A methionine on a helix of Cmr5, a protein associated with the CRISPR type III-B/RAMP module in Moraxellaceae, lay against the starting design, a helical minibinder of 91 residues. All structures and binding effects described here were computed rather than measured, and may be mistaken.

Target sequence: MTQISVQKNTIQSRDQLRAKHALKAIEDLKSQNADSAKVKSAVSGLPAMIHMNGLGHAFAFFMSDVKNFPERQKIVNIVFDWLSHEAKVLDKAGLTALSAITQTDLQTYQIAQQEAQAYLLWLKKFARALLTDDKGE

Starting binder sequence: SEKARRKAIMLRWLRFARRLLDLAKRLLKRAIRANNTPLLRRLYRRRQKARRFQERVFKRVKNDDISDEDKVMEEAGDIYTEIMEIEDELN

Here is the predicted structure of the unmutated complex.
């Protein structure tokens, strides 16, 4: 028997915190007039890239053409902020996302990869719910 | 050049489509072992969808139609999600 009811009244689950962070991130992108179609494409594709190629290769791919796809860099930075600052599964100590990933051990890397997938589920949902394909309105 | 760079990215998506087919093939083996005919039918349809996706990307690269990279990425992600839903049901 656990005392779950008392803890629930004062504590949010990790999944609630993922959703809270992801919602704020999408709202910020909307207020910055980010390209909604490019954001939606990035958040839809990134989970598959992580699964097939791993977290490091997926981030490197998204960062490979910032000039033409600045939204991909923004998404990488949003996920990295969750992983390093909020979830604290990566040691960021002044590092970029790519530097942090290349310096972490295998166990921490695998935990970060799983956490990124869980977080991206929320980011994708909120991007689809809150971003339009037409900024004319 | 910008055209050469975009073509290289499309070729990467073609390789990714191959990996989606390989994933579907592995899940087919598991569904056969589990004797699960409904999942076998869904996996055959998803493998066919992945194969048609690969063919569309190949035709775009062959014809120098390298536009719509974001739509290609989004389609790849959607096929991936559909296949992973079937994997969850096998567990």
């Amino acid at each position: 028997m656990t005392q779950i009811s008392v803890q629930k009244n004062t504590i949010q689950s990790r999944d609630q915190l993922r959703a809270k962070h992801a919602l704020k991130a999408i709202e910020d992108l909307k207020s910055q007039n980010a390209d909604s179609a490019k954001v939606k494409s990035a958040v839809s594709g990134l989970p598959a890239m992580i699964h097939m190629n791993g977290l490091g290769h997926a981030f490197a791919f998204f960062m490979s053409d910032v000039k033409n796809f600045p939204e991909r860099q923004k998404i990488v930075n949003i996920v990295f902020d969750w992983l390093s600052h909020e979830a604290k599964v990566l040691d960021k100590a002044g590092l970029t996302a790519l530097s942090a990933i290349t310096q972490t051990d295998l166990q921490t890397y695998q935990i970060a990869q799983q956490e990124a997938q869980a977080y991206l589920l929320w980011l994708k949902k909120f991007a689809r719910a809150l971003l339009t394909d037409d900024k004319g309105e | 050049s910008e055209k050469a760079r975009r073509k290289a990215i499309m070729l990467r998506w073609l390789r990714f489509a191959r990996r989606l087919l390989d994933l579907a093939k592995r899940l087919l083996k598991r569904a056969i072992r589990a004797n699960n005919t409904p999942l076998l039918r869904r996996l055959y349809r998803r493998r066919q969808k992945a194969r048609r996706f690969q063919e569309r990307v190949f035709k775009r690269v062959k014809n120098d139609d390298i536009s719509d990279e974001d739509k290609v990425m989004e389609e790849a992600g959607d096929i991936y999600t559909e296949i992973m839903e079937i994997e969850d049901e096998l567990n």

That methionine, the target's Met52, touched Phe16, Arg19 and Leu20 on the binder's first helix. The binder's third helix ran from the target's Phe69 and Arg72, past Ser41 and Gly45, to His51.

## Methionine 73 to threonine

The binder replacement p.Met73Thr was predicted to diminish binding. Met73 had rested against the target's Ser41, Gly45 and Phe62, whereas the variant could not be placed reliably on the target. Short, branched threonine probably lacked the reach to fill that space.

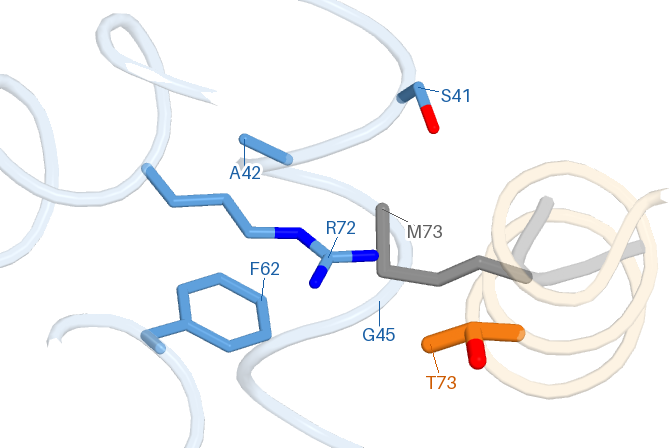
Close-up of p.Met73Thr near Ser41, Gly45 and Phe62, with the old side chain gray, the new one orange and target residues blue. Each close-up shows one of several predicted models, with close polar atoms joined by dashes; the text goes by what most predictions agree on, which may be fewer bonds.

## Tryptophan 13 to isoleucine

With p.Trp13Ile, affinity was expected to fall sharply. The binder's Trp13 had leaned on the target's Met49, and no dependable pose emerged without it. Isoleucine is also hydrophobic, so the ring's size and flat face may have been what mattered.

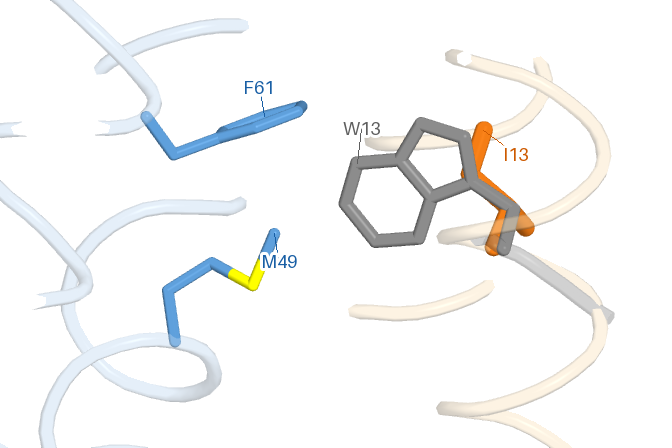
The p.Trp13Ile variant laid onto the earlier pose, beside target Met49 and Phe61.

## Alanine 34 to glutamate

Next, p.Ala34Glu was predicted to be harmful. The binder's Ala34 had made no consistent contact with the target, yet the variant's position became uncertain. The contacts did not explain this.

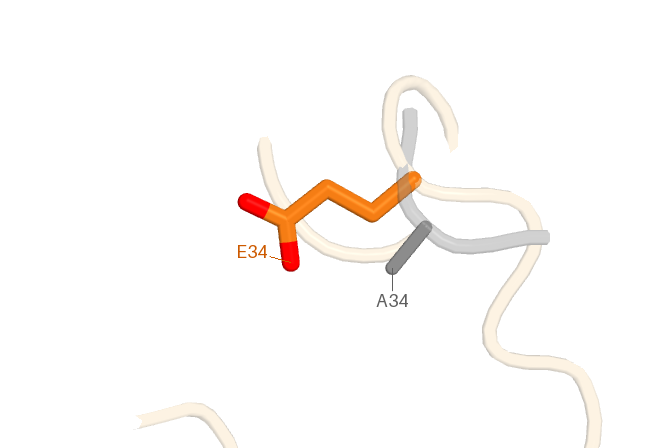
The p.Ala34Glu variant laid onto the earlier pose, with no target residue near enough to draw.

## Leucine 20 to glutamate

The replacement p.Leu20Glu was expected to reduce affinity. The binder's Leu20 had touched the target's Met52, and glutamate left the complex without a trustworthy arrangement. A charged group prefers water and was probably a poor neighbour for methionine.

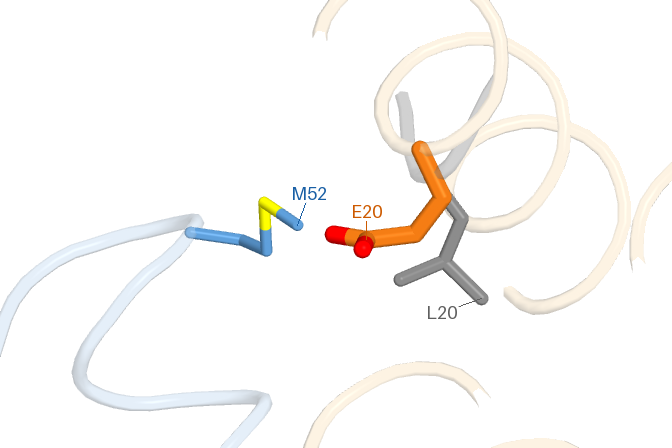
The p.Leu20Glu variant laid onto the earlier pose, beside target Met52.

## Alanine 76 to tryptophan

Introducing p.Ala76Trp was predicted to boost binding greatly. The binder's Ala76 had had no lasting target contact, but tryptophan reached the target's Ala48, Met49 and Met52, probably burying a hydrophobic patch that alanine could not cover. The binder's Asp70 gained a hydrogen bond to target Ser41, while Glu74 lost its own and Phe16 slipped off target Met52. This became the best design so far.

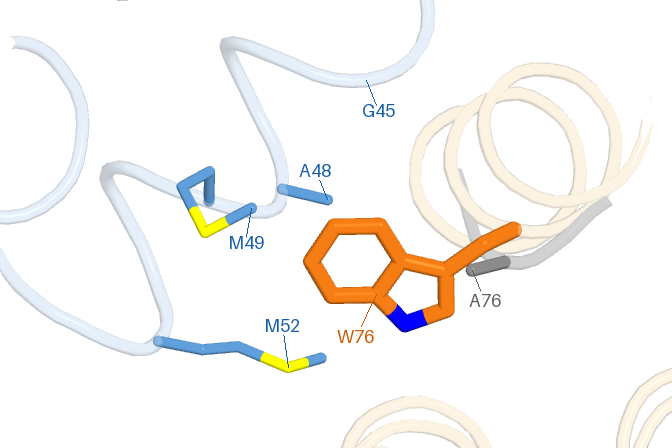
Close-up of p.Ala76Trp with target Gly45, Ala48, Met49 and Met52.

## Aspartate 78 to glutamate

On that background, p.Asp78Glu was predicted to be very harmful. The binder's Asp78 had hydrogen-bonded to the target's Ser44 and formed salt bridges with Lys124 and Arg128; glutamate only grazed Ser44 and Lys124. The binder's Trp76 also lost target Ala48 and Met52, although Phe16 regained Met52. The charge was unchanged, so the extra methylene probably misplaced the carboxylate.

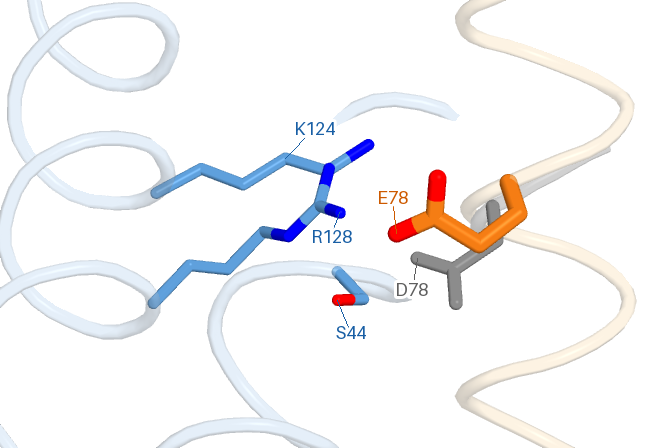
Close-up of p.Asp78Glu with target Ser44, Lys124 and Arg128.

## Glutamine 54 to tryptophan

Affinity was expected to be enhanced by p.Gln54Trp. Neither side chain at this position on the binder's second helix held a contact with the target, so the interface offered no explanation. Trp54 joined Trp76 in the best design so far.

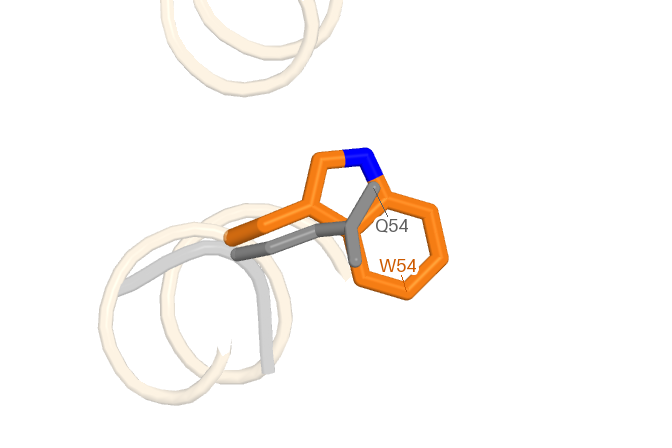
Close-up of p.Gln54Trp, with no target residue near enough to draw.

## Isoleucine 9 to arginine

The replacement p.Ile9Arg was predicted to leave binding about the same. The binder's Ile9 had made no stable target contact, whereas arginine lay against the target's Phe61 and hydrogen-bonded to Ser64, but also approached the like-charged Arg72. The binder's Trp13 gained contact with target Phe61, and Asp70 lost a hydrogen bond to target Ser41. Gains and costs may have cancelled, and Ile9 stayed.

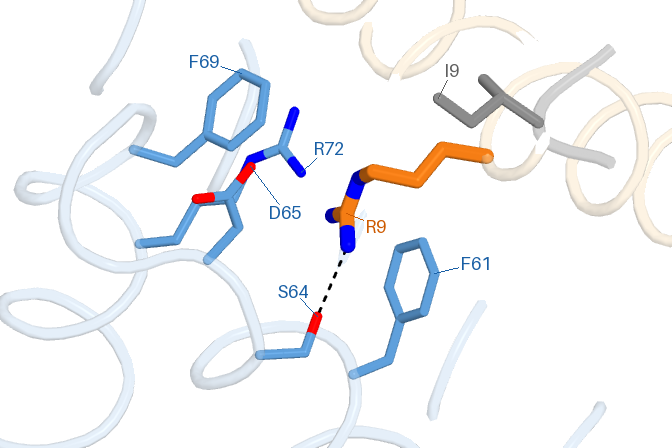
Close-up of p.Ile9Arg with target Phe61, Ser64 and Arg72.

## Arginine 19 to histidine

With p.Arg19His, binding was predicted to improve. The binder's Arg19 had touched the target's Met52 and hydrogen-bonded to its backbone and to Asn53. Histidine kept the Met52 contact and bonded to His51 instead, perhaps because a compact ring suited that spot. The binder's Phe16 returned to target Met52 as Leu20 left it, while Met73 lost target Ser41 and Trp76 lost target Gly45. The best design so far now carried His19, Trp54 and Trp76.

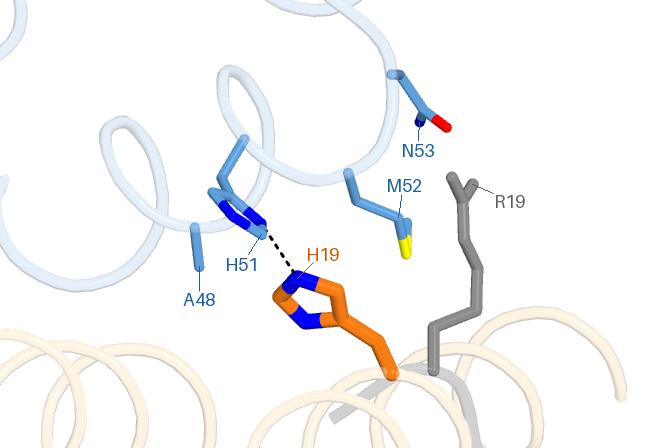
Close-up of p.Arg19His with target His51, Met52 and Asn53.

## Tryptophan 76 to leucine

Making p.Trp76Leu was expected to reduce affinity. Where the binder's tryptophan had covered the target's Ala48, Met49 and Met52, leucine merely brushed Met49. Contacts of the binder's Arg12, Phe16 and His19 were lost too, and new charge pairings near the binder's N-terminus were a mix of attractive and repulsive. Leucine was apparently too small to span the patch.

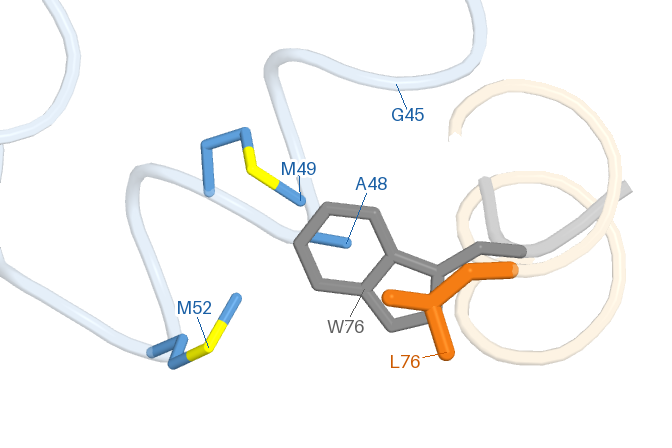
Close-up of p.Trp76Leu with target Ala48, Met49 and Met52.

## Methionine 84 to histidine

The replacement p.Met84His was predicted to diminish binding. The binder's Met84 had only skimmed the target's His51, while histidine pressed against it and formed a hydrogen bond. These contacts did not account for the decline, a reminder that an added hydrogen bond need not be a net gain.

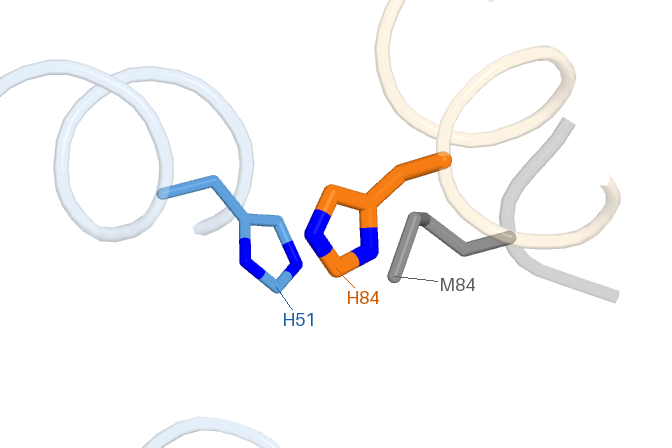
Close-up of p.Met84His with target His51.

## Glutamate 74 to lysine

A large drop in affinity was expected from p.Glu74Lys. The binder's Glu74 had lain against the target's Lys40 and Ser41, and the variant found no convincing placement. Reversing the charge beside Lys40 probably turned attraction into repulsion.

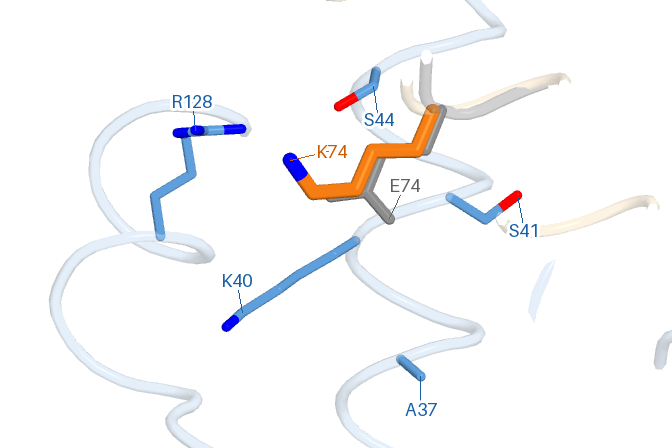
The p.Glu74Lys variant laid onto the earlier pose, near target Lys40, Ser41 and Arg128.

## Glycine 77 to glutamate

For p.Gly77Glu, the prediction was severe harm to binding. The backbone of the binder's Gly77 had hydrogen-bonded to the target's Lys124, and with glutamate the pose became unreliable. A negative charge might seem welcome near lysine, but glycine lets helices approach closely, and there was probably no room for this side chain.

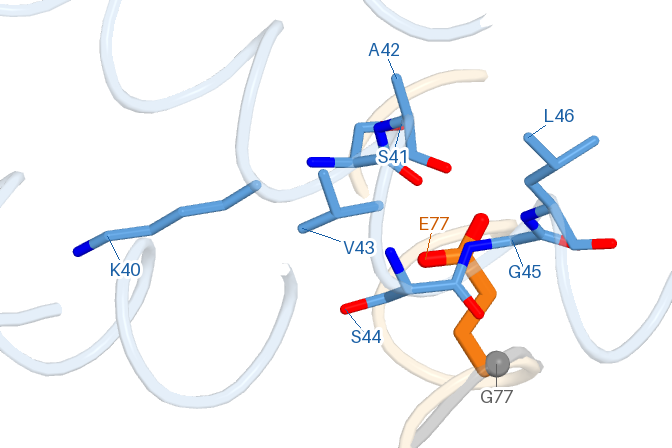
The p.Gly77Glu variant laid onto the earlier pose, near target Ser41, Ser44 and Gly45.

## Leucine 23 to asparagine

The replacement p.Leu23Asn was predicted to be harmless, though no better. Both binder side chains made only glancing contact with the target's His51, suggesting that leucine's hydrophobicity contributed little here. Leu23 was kept.

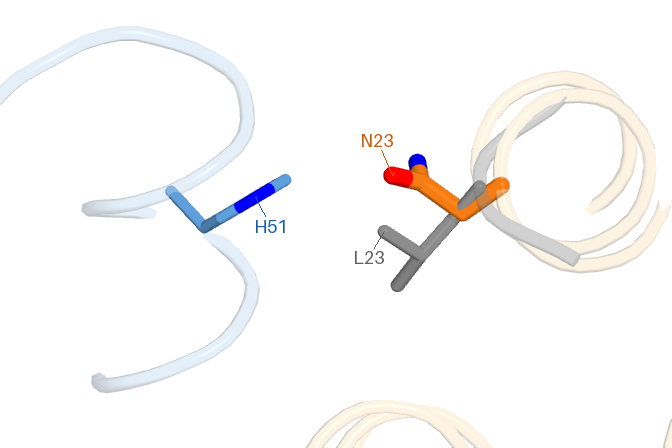
Close-up of p.Leu23Asn with target His51.

## Tryptophan 76 to glutamine

Binding was predicted to diminish greatly with p.Trp76Gln. The binder's glutamine kept none of tryptophan's contacts with the target's Ala48, Met49 and Met52, and new contacts from the binder's Glu74 and Tyr80 did not compensate. Together with alanine and leucine, this suggested that the patch needed both bulk and hydrophobicity.

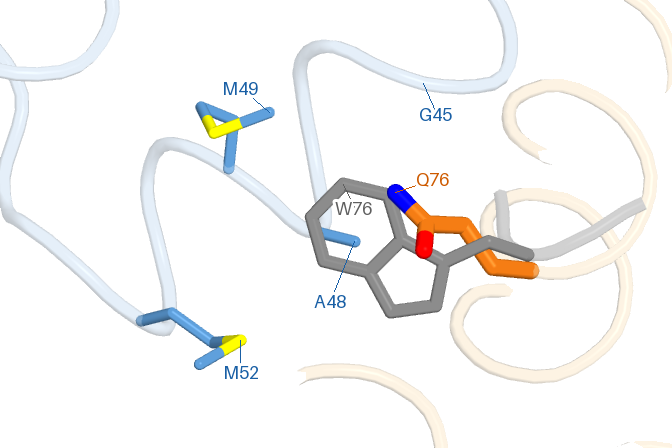
Close-up of p.Trp76Gln with target Ala48, Met49 and Met52.

## Aspartate 70 to methionine

The replacement p.Asp70Met was expected to reduce affinity steeply. The binder's Asp70 had formed salt bridges with the target's Lys38 and Arg72, hydrogen-bonded to Ser41 and touched Phe69. Methionine cannot supply a carboxylate's charge pairing, which probably explained why the variant had no well-defined pose.

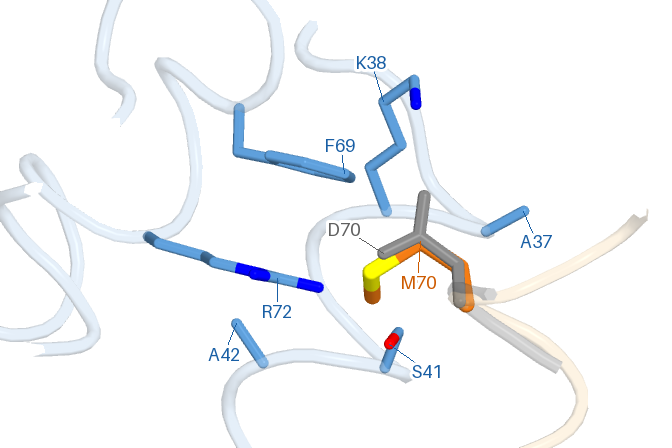
The p.Asp70Met variant laid onto the earlier pose, near target Lys38, Ser41, Phe69 and Arg72.

## Methionine 73 to tyrosine

Introducing p.Met73Tyr was predicted to be strongly harmful. Tyrosine kept the binder methionine's contacts with the target's Gly45 and Phe62 and added Met49 and Phe61, while the binder's His19 reached target Ala48. More contact was not better: the rigid ring may have crowded the site or buried its hydroxyl unfavourably. With threonine also disfavoured, the space seemed to suit a long, slender, flexible chain.

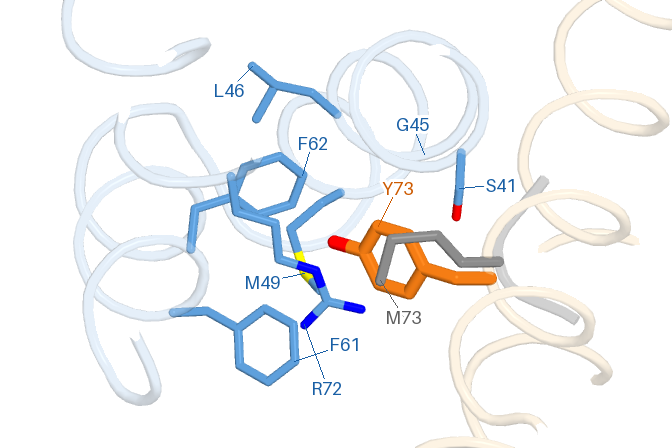
Close-up of p.Met73Tyr with target Gly45, Met49, Phe61 and Phe62.

## Arginine 12 to valine

Little change in affinity was expected from p.Arg12Val. Valine touched the target's Phe61 as the binder's arginine had, and the binder's Arg15 gained a hydrogen bond to target Asn53. The Phe61 contact apparently did not require a charge. Arg12 was retained.

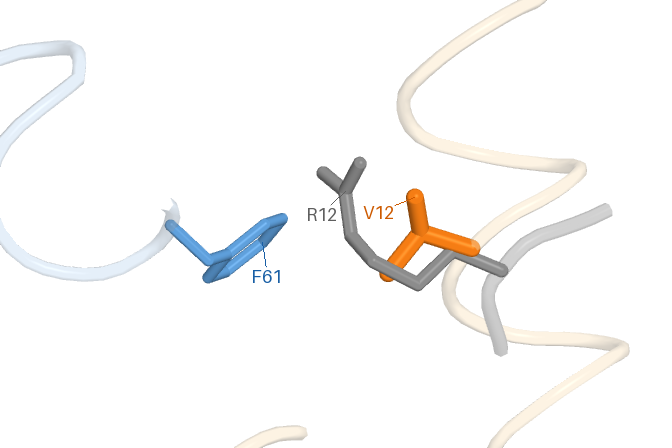
Close-up of p.Arg12Val with target Phe61.

## Leucine 23 to arginine

The replacement p.Leu23Arg was predicted to diminish binding substantially. Arginine, like leucine, scarcely met the target's His51, but other contacts shifted. The binder's His19 lost its bond to target His51, Met73 left target Phe62, and Tyr80 moved from target Pro47 toward Met52 and bonded to His51. Since asparagine had been tolerated, arginine's length or charge may have unsettled its neighbours.

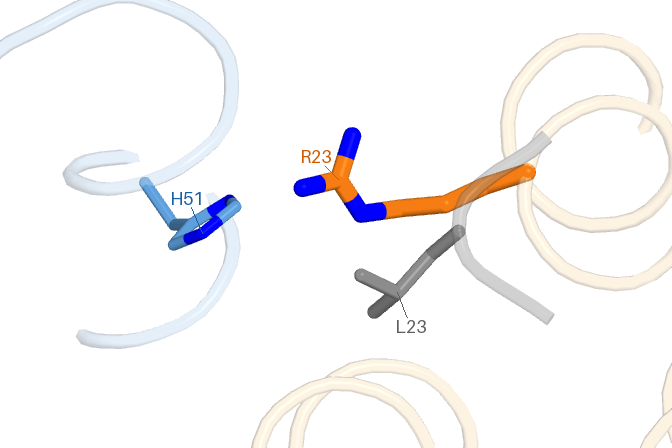
Close-up of p.Leu23Arg with target His51.

## What the target wanted

The best design overall combined p.Arg19His, p.Gln54Trp and p.Ala76Trp. It was predicted to bind far better than the starting design, with a confidently modelled interface.

Final binder sequence: SEKARRKAIMLRWLRFARHLLDLAKRLLKRAIRANNTPLLRRLYRRRQKARRFWERVFKRVKNDDISDEDKVMEEWGDIYTEIMEIEDELN

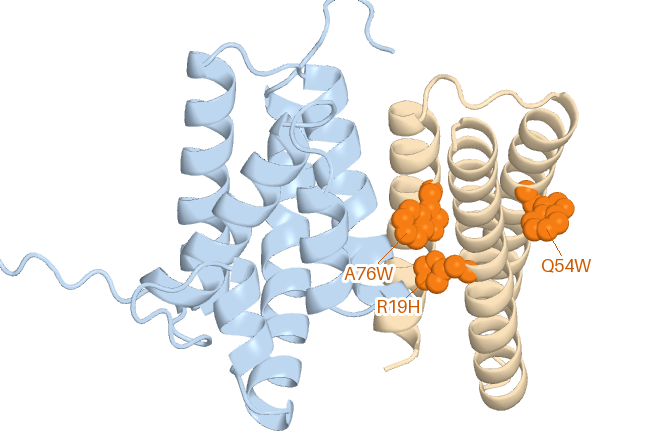
The final complex, with the target pale blue, the binder pale orange and the side chains that differ from the start as orange spheres.

The predictions favoured a hydrophobic centre on the binder: a large aromatic at position 76 over the target's Ala48, Met49 and Met52, and flexible methionine at 73 against the target's Gly45 and Phe62. The binder's Phe16 and Tyr80 lined this region, though neither was varied. Tryptophan was preferred at 13, leucine over glutamate at 20, and histidine at 19 beside the target's His51. Trp54 was favoured for reasons the contacts did not reveal.

Around that centre, the predictions favoured acidic binder residues facing the target's basic ones: Asp70 toward Lys38 and Arg72, Glu74 beside Lys40, and specifically the short Asp78 toward Lys124 and Arg128. Glycine at 77 seemed to allow the close approach.

Binder positions 9 and 12 tolerated the replacements tried, and 23 accepted asparagine but not arginine. The predictions argued against a smaller side chain at 76, threonine or tyrosine at 73, glutamate at 34 or 77, histidine at 84, and removing, reversing or displacing the negative charges at 70, 74 and 78.